# Designing an antibody Fv against KefF

Our target is KefF, the glutathione-regulated potassium-efflux system ancillary protein from Pseudomonadota.

Target sequence: MHALIVVSHPLPDSLTHSVATAIAQGIAESDPQNSSELADLTQEGFNPTFTAEDMAAFHLTGATPAEVVAEQSRIDKADALVLVFPVYWWSMPGLLKGWIDRVFSNGWAYEETADGNVVKKLGRLRVHLVALGAASQKNLRYSRVYRCV

Starting Fv, with each chain numbered sequentially: VH: EVQLQESGPSLVKPSQTLSLTCSVTGDSIFFNKRSWIRKFPGNKLEYMGYIFGRALRNYHPSLKSRISITRDTSKNQYYLQLNSVTTEDTATYYCARYYMQYWGQGTSVTVSS VL: DIVLTQSPATLSVTPGDSVSLSCRASQSIKVDLHWYQQKSHESPRLLIKYGAALASGIPSRFSGSGSGTDFTLSINSVETEDFGMYFCQQDESKPYTFGGGTKLEIK

This is the structural model for those sequences.
């Protein structure tokens, strides 16, 4: 199985990156046929801004933006999607949220039928969220680790 | 910052084994396909193969009988072995990370008696 | 093997000109085409991924288009730093292959 591990953190040496590395190591140790790919949204310069071009793509009146097609193509090669991120304001970072907003588009992630129903198209993909809180002995009161399947 | 650097001999005799090392800093080699590419005289590029994850490897069919790509994750290095070299293996050898947005500087290898 | 045919082999231009480089695949590779620049004595640099997505840190004067078999790299207002070799590469089908390159040179 192949996992796409998406990290969203402004710094390259973060706990977020260390956790992503540990997950990749665990995946590799569980089965020698497993593999993983890192998608570092900060390092890759992904633009999280949802624009009129994205709206046209979601309404099927315009082409999907090229950078979105690139992300969809890398997800299409994966069996599992792992999102690793620090918690900001009780949620995921804006960069990761914007990636989700733009990438999971109509016609790829789901399809809106003529009668207004929605058909999900990514049932094959297993999604895991690894939400990280920060702590030390003095700061443990703020830390949480979340996992979702 | 991700950096890759090739090291190894610049001259290898025919029939010997070419061995190259890619040293990686700023990135874990567990992630992404870790590739070897070579550039022949005349600017022809060949994708030689990759190592991916723990055990997945893919080799160019023309090289499959004599190529081996391995890794050492404790050193964050991966390696190329090319057996039974001929003068046709004279090239500049690159290591790269998929989508090949990070390349080493390249190392020139001449196969000559 | 998928053959990528790049044309022209050499393109001579004056800085400030706009140019287009062609890459044609022997069979459909969908959008799985990537463009690289290689200057003299340097390593290749990724410019465009998946036909049209600009790689991080690449100037906006570079753009890519196409899908299937016909792909184009465009440079709007060539700068002196842009001269060198340009290669296309596909990863839709193994073995992964490169085009023969286009040399962009000063006129």
């Amino acid at each position: 199985m192949h996992a796409l591990i998406v990290v969203s953190h402004p710094l390259p040496d973060s706990l977020t990156h260390s956790v992503a590395t540990a997950i990749a190591q665990g995946i590799a140790e569980s089965d020698p046929q497993n593999s993983s790919e890192l998608a570092d949204l900060t390092q890759e310069g992904f633009n999280p801004t949802f624009t009129a071009e994205d709206m046209a793509a979601f309404h099927l009146t315009g082409a999907t933006p090229a950078e979105v097609v690139a992300e969809q193509s890398r997800i299409d090669k994966a069996d599992a999607l792992v999102l690793v991120f620090p918690v900001y304001w009780w949620s995921m970072p804006g960069l990761l949220k914007g990636w989700i907003d733009r990438v999971f588009s109509n016609g790829w992630a789901y399809e809106e039928t003529a009668d207004g129903n929605v058909v999900k198209k990514l049932g094959r993909l297993r999604v895991h969220l690894v939400a990280l809180g920060a702590a030390s002995q003095k700061n443990l009161r703020y830390s949480r680790v979340y996992r979702c399947v | 910052e991700v950096q890759l650097q090739e090291s190894g001999p610049s001259l290898v005799k025919p029939s010997q084994t070419l061995s190259l090392t890619c040293s990686v800093t700023g990135d874990s080699i567990f992630f992404n396909k870790r590739s070897w590419i070579r550039k022949f005289p005349g600017n022809k590029l060949e994708y030689m193969g990759y190592i991916f994850g723990r055990a997945l490897r893919n080799y160019h069919p023309s090289l499959k009988s004599r190529i081996s790509i391995t890794r050492d994750t404790s050193k964050n290095q991966y390696y190329l072995q090319l057996n039974s070299v001929t003068t046709e293996d004279t090239a500049t050898y690159y290591c790269a990370r998929y989508y090949m947005q990070y390349w080493g500087q390249g190392t020139s290898v001449t196969v000559s008696s | 093997d998928i053959v990528l045919t790049q044309s022209p082999a050499t393109l001579s231009v004056t800085p400030g000109d706009s140019v287009s480089l062609s890459c044609r695949a022997s069979q459909s590779i969908k959008v799985d085409l990537h463009w690289y620049q290689q200057k003299s004595h340097e390593s290749p640099r990724l410019l465009i991924k998946y036909g049209a997505a600009l790689a991080s840190g690449i100037p906006s004067r570079f753009s890519g288009s196409g899908s299937g078999t016909d792909f184009t790299l465009s440079i709007n207002s060539v700068e002196t730093e842009d001269f060198g070799m340009y290669f296309c590469q596909q990863d839709e089908s193994k073995p992964y292959t490169f085009g023969g390159g286009t040399k962009l040179e000063i006129k």

The structures here are computed rather than measured, so every effect on binding is a prediction.

## The A66 helix and the S35–L38 strand

We try light A53M, and predicted binding drops sharply. Light A53, in CDR-L2, sits against A66 on a target helix. With methionine there, the model cannot place the Fv reliably. Alanine against alanine suggests a close approach, with little room for a longer side chain.

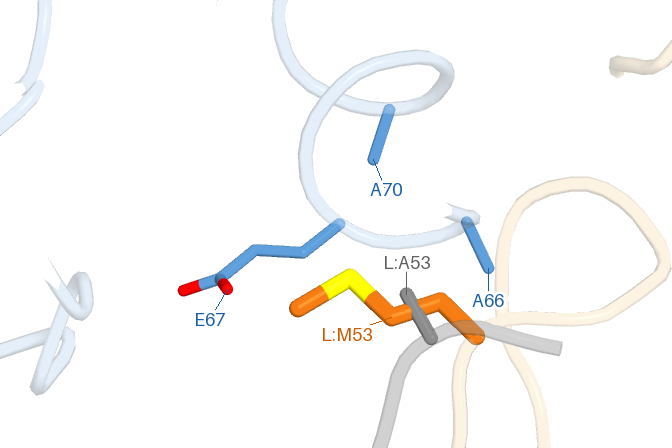
Light A53M beside target A66, E67 and A70, with the old side chain gray, the new one orange and target residues blue. Each close-up shows one of several predicted models, with close polar atoms joined by dashes; the text counts only contacts that most of the models share.

Once we make heavy N32G+G53S, the binder is expected to grip far more loosely. Heavy N32, in CDR-H1, runs along a target strand: it pairs backbone to backbone with S36, rests on E37 and hydrogen-bonds to the backbone of L38. Heavy G53 only grazes target N34 and S35. No dependable pose emerges. Glycine may loosen the strand pairing, or serine may crowd a tight turn.

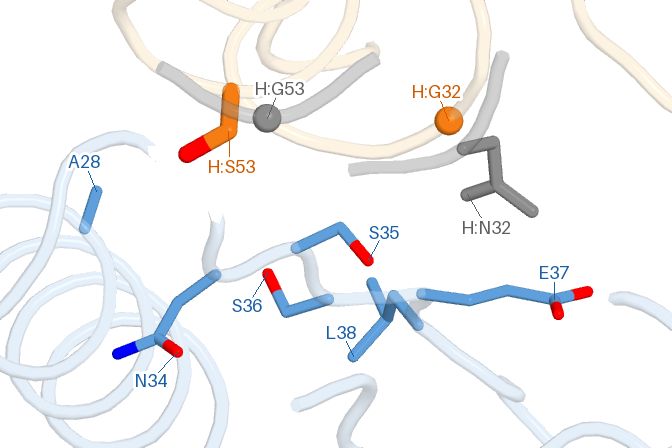
Heavy N32G+G53S with target A28 and N34 through L38.

With heavy F52L+L56K, the modelled interaction is greatly reinforced. Both positions lie in CDR-H2. Heavy F52 covered target H2, S35 and S36, while leucine keeps only S35. Heavy L56 simply leaned on target Q33; lysine lies along Q33 and S35 and hydrogen-bonds to the Q33 backbone and to S35. Heavy F30 also picks up target A28. A long chain with a polar tip plausibly suits this polar edge, though we cannot divide the credit. We carry both mutations forward.

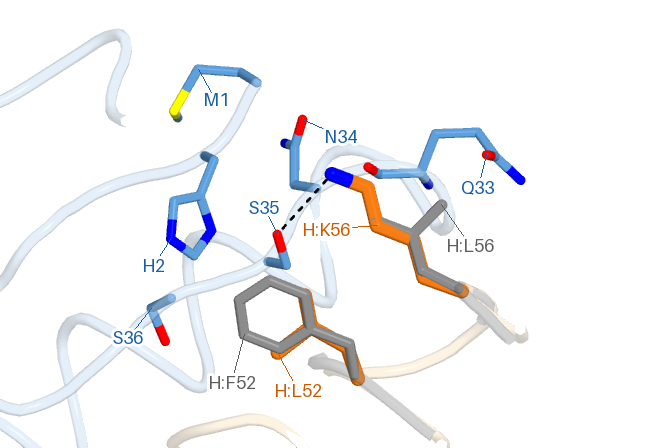
Heavy F52L+L56K with target M1, H2 and Q33 through S36.

The heavy K56Y + light Y50T mutant looks, in the model, like a much worse binder than the best design so far. It gives up the lysine we just saw hydrogen-bonding, along with a CDR-L2 ring that lies on target A70 and S73. Threonine is probably too short to cover that helix. With no trustworthy pose, either loss could be responsible.

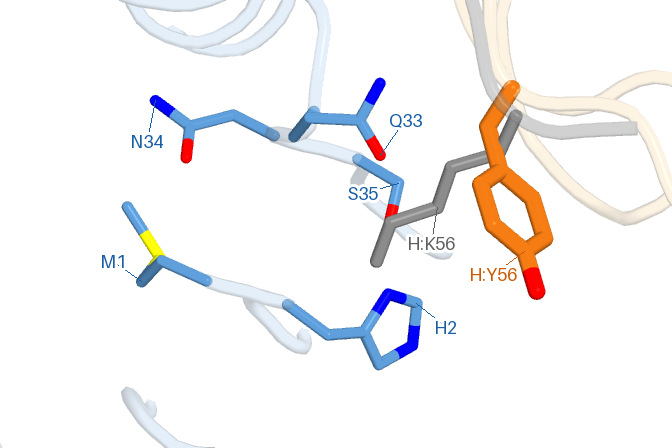
Heavy K56Y, laid onto the earlier design's pose, with target M1, H2 and Q33 through S35.

## CDR-H2 and the light-chain rim

Next we try heavy L52S + light S56R, and binding holds steady, per the model. Light S56 hardly reached target E44. Arginine extends over Q43, E44 and G45 and hydrogen-bonds to the backbones of T42 and Q43. Meanwhile, heavy S52 only skims target N34 and S35. Heavy K56 loses S35 and its bond to the Q33 backbone, gaining a backbone bond to P32. Gains and losses may cancel, and we keep neither mutation.

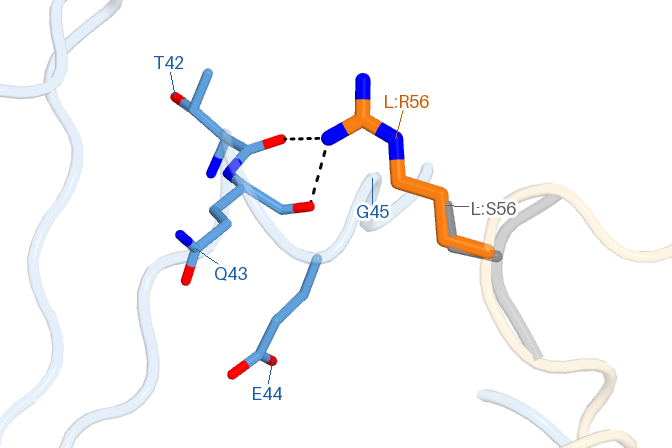
Light S56R with target T42, Q43, E44 and G45.

Once heavy L52I + light K49G is made, the predicted grip is looser. Isoleucine still touches target S35, but look at its neighbours: heavy R54 and A55 stop packing against target P32, and heavy K56 loses its bond to the Q33 backbone. Branching close to the backbone may shift the loop. Light K49, in the framework, only brushed target A70, and glycine makes no lasting contact, though it could affect loop support.

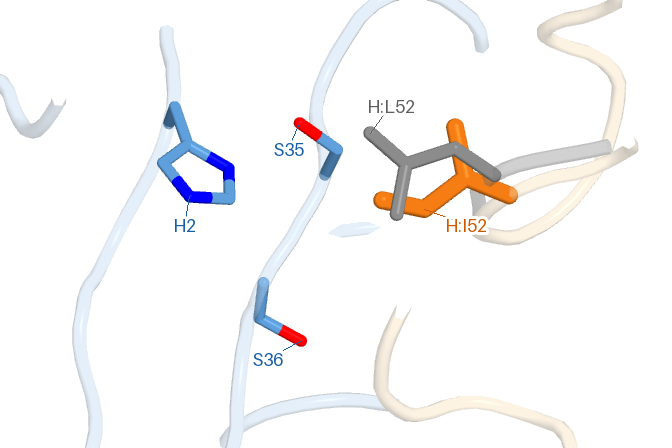
Heavy L52I with target H2, S35 and S36.

Heavy N32K + light D32E severely undermines the computed interaction. Heavy N32 was our link to the target strand, and light D32, in CDR-L1, formed a salt bridge with target K77. Glutamate preserves that charge, so I suspect the long lysine at the strand. But the model settles on no convincing pose, and the extra length of glutamate could matter too.

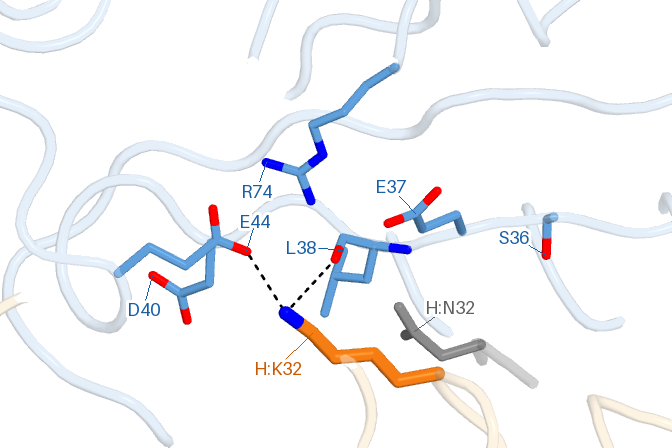
Heavy N32K with target S36, E37, L38, D40, E44 and R74.

The light V31M+A52Y mutant is predicted to be a far worse binder than the best design so far. Light V31 just reaches target V69 and S73, and light A52 just reaches A66. Enlarging both leaves the docking uncertain. Such faint contacts need not mean spare room, and these side chains may run into the helix.

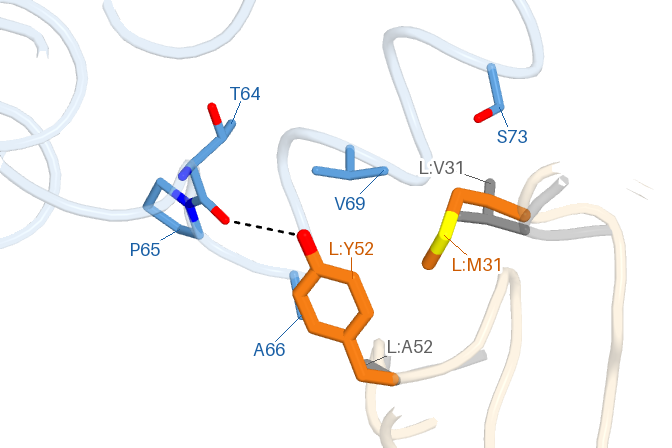
Light V31M+A52Y with target T64, P65, A66, V69 and S73.

We try heavy L52Y+K56L, and modelled binding falls steeply, with no reliable pose. Leucine cannot make the lysine's side-chain hydrogen bonds, and tyrosine puts a ring where heavy L52 met target S35. This pair resembles the starting phenylalanine and leucine, so the decline fits our earlier comparison. The added hydroxyl may be a further burden.

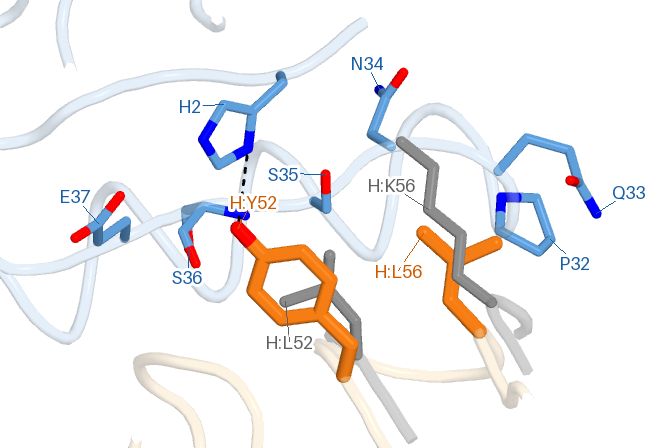
Heavy L52Y+K56L with target H2 and P32 through E37.

Once heavy N32S+L52F is in place, we expect a much looser grip. Again the model cannot position the Fv with confidence. Phenylalanine at heavy 52 did dock against target H2, S35 and S36 in the starting design, which casts suspicion on serine, perhaps too short to replace asparagine along E37 and L38. Still, the ring could also sit poorly beside heavy K56.

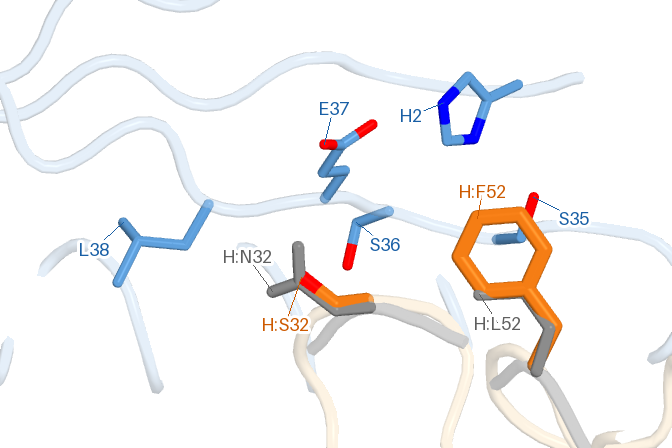
Heavy N32S+L52F with target H2 and S35 through L38.

## Around target E44 and A24

With heavy Y99P + light S56Y, the predicted interaction is reinforced. Heavy Y99, in CDR-H3, rested on target R74; proline leaves that contact and only grazes E37. At light 56, tyrosine spreads across target E44 and G45, which serine scarcely approached. Glycine leaves its backbone exposed, a reasonable surface for a flat ring. Proline might also stiffen CDR-H3, so either mutation could contribute. Both go forward.

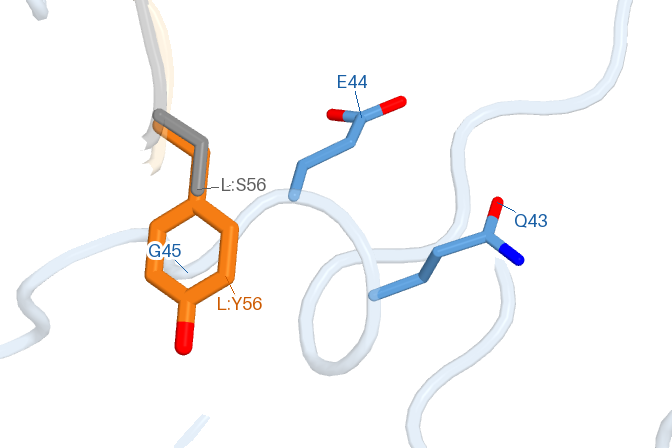
Light S56Y with target Q43, E44 and G45.

The heavy F31I mutant looks like a better binder than the best design so far, according to the model. Here we can credit a single mutation. Heavy F31 lay on target A20, T21, A24 and L38, where helix meets strand. Isoleucine gives up A20, keeps the rest and adds E37. Heavy F30 loses target Q25, while the salt bridge from light D32 to target K77, which comes and goes between models, returns. A compact hydrophobic side chain seems to seat better in this shallow patch. We keep it.

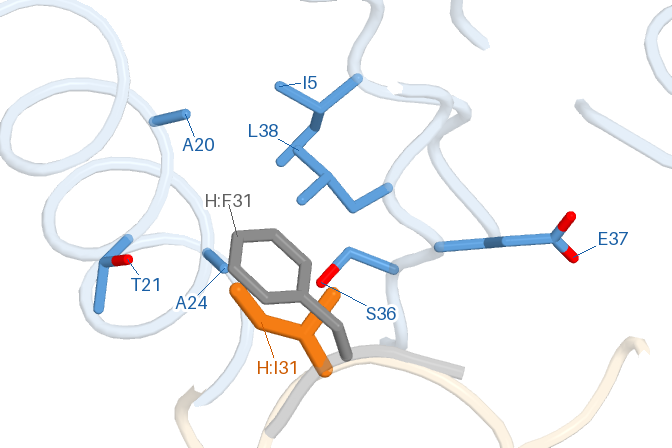
Heavy F31I with target I5, A20, T21, A24, S36, E37 and L38.

## Target K77 and the heavy-chain loops

Now we try heavy M100N + light D32N, and predicted binding stays about level. Neither residue at heavy 100 holds a contact with the target. Light N32 replaces the salt bridge to target K77 with a hydrogen bond, and light V31 settles against target V69. A neutral partner for K77 appears sufficient, perhaps because light D91 still supplies a negative charge. Neither mutation is retained.

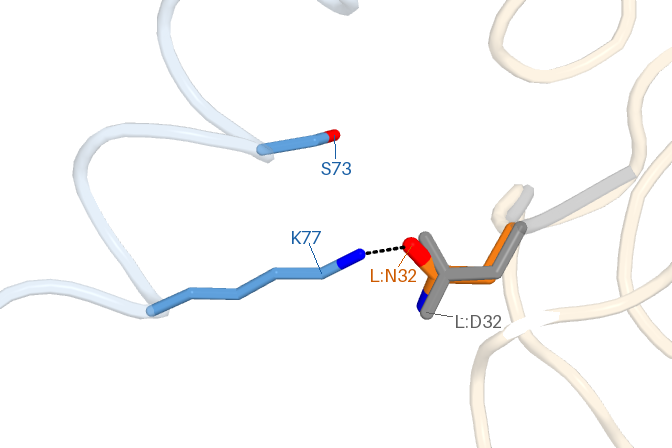
Light D32N with target S73 and K77.

Once we make heavy I31G+Y102V, the modelled grip becomes far looser. Glycine all but vacates the patch isoleucine filled, and valine loses the hydrogen bond from heavy Y102 to target Q43. Heavy N32 also loses its backbone pairing with target S36, and heavy R54 lets go of A28. New contacts, from heavy R97 to target Q43, heavy F30 to Q25 and heavy N32 to L38, do not compensate. Heavy 31 may help seat the surrounding loops, although the lost tyrosine could share the blame.

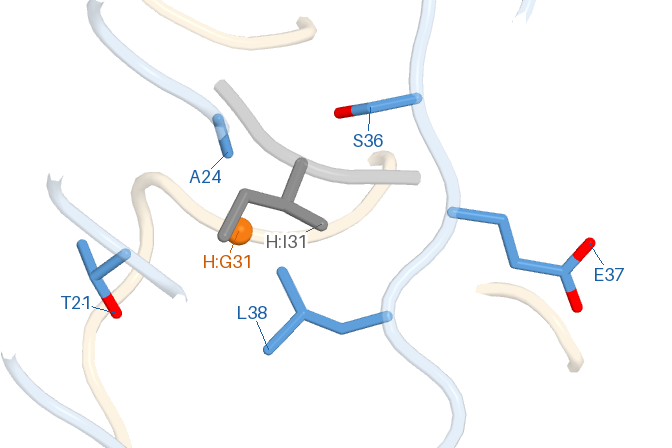
Heavy I31G with target T21, A24, S36, E37 and L38.

Heavy L52I + light D32K undermines the interaction in the model. Light K32 abandons the salt bridge and merely brushes target S73, while heavy K33 ends up near target K77, positive beside positive. Isoleucine keeps target S35, but heavy K56 again loses its bond to the Q33 backbone, and also its packing on S35. Heavy R54 loses its bond to target A28. Heavy F30 gains target Q25 and light A53 gains E67, yet charge repulsion and a shifted CDR-H2 plausibly outweigh those gains.

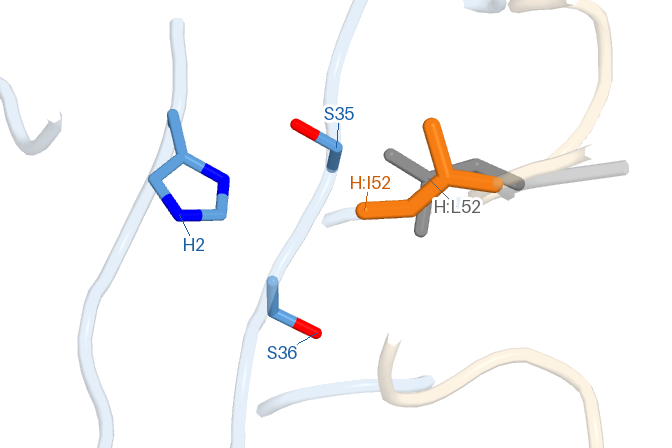
Heavy L52I with target H2, S35 and S36.

The heavy N32V+Y102T mutant is predicted to bind far worse than the best design so far, and it has no well-defined pose. Valine offers no side-chain hydrogen bond to the target strand, and threonine probably cannot reach target Q43 as tyrosine did. Every replacement of heavy N32 has cost us the pose, though each came with a second mutation.

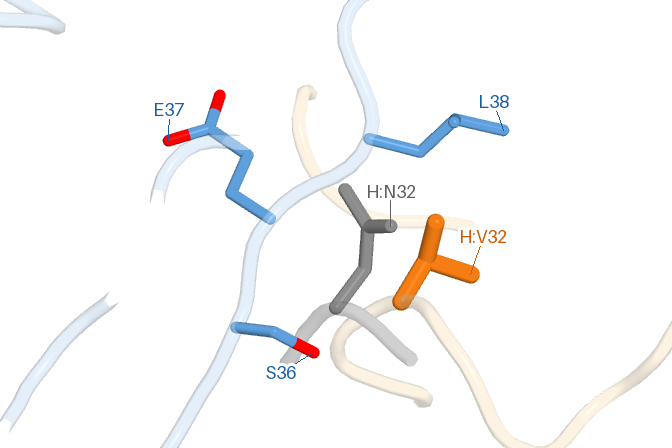
Heavy N32V with target S36, E37 and L38.

## The whole interface

Our best design overall carries heavy F31I+F52L+L56K+Y99P and light S56Y. It is predicted to bind far better than the start, with a confidently modelled interface.

Final sequence: VH: EVQLQESGPSLVKPSQTLSLTCSVTGDSIFINKRSWIRKFPGNKLEYMGYILGRAKRNYHPSLKSRISITRDTSKNQYYLQLNSVTTEDTATYYCARYPMQYWGQGTSVTVSS VL: DIVLTQSPATLSVTPGDSVSLSCRASQSIKVDLHWYQQKSHESPRLLIKYGAALAYGIPSRFSGSGSGTDFTLSINSVETEDFGMYFCQQDESKPYTFGGGTKLEIK

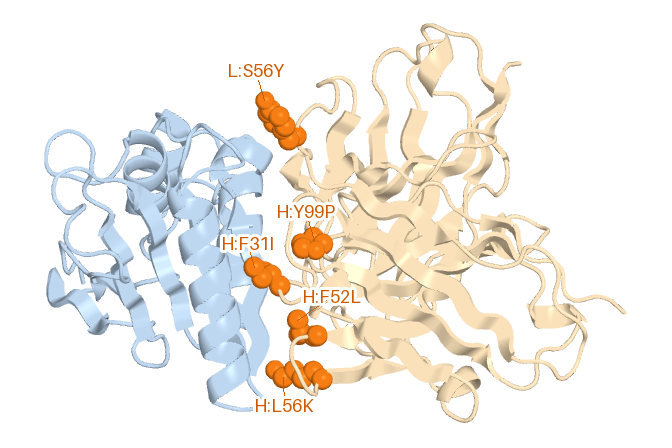
The final complex, with the target pale blue, the binder pale orange and side chains that differ from the start shown as orange spheres.

So what does this target want? Along its S36–L38 strand, the predictions favor keeping asparagine at heavy 32, with its backbone pairing. Beside it, target T21, A24 and L38 suit a compact hydrophobic residue at heavy 31: isoleucine does better than phenylalanine, and glycine appears too small.

At target P32, Q33 and S35, they favor leucine at heavy 52 together with a hydrogen-bonding lysine at heavy 56, while heavy R54 and A55 hold the target backbone. Mutants with isoleucine or an aromatic ring at heavy 52 fare worse, though neither change is isolated.

Around target Q43 to G45, the favored design has tyrosines at heavy 102 and light 56, accompanied by proline at heavy 99. Along the A66 helix, it keeps the ring of light Y50 and small residues at light 31, 52 and 53. Target K77 pairs with acidic light D91 and with aspartate or asparagine at light 32.

Above all, the predictions argue against adding bulk near A66, placing positive charge beside K77, or disturbing the heavy-chain residues that hold the strand.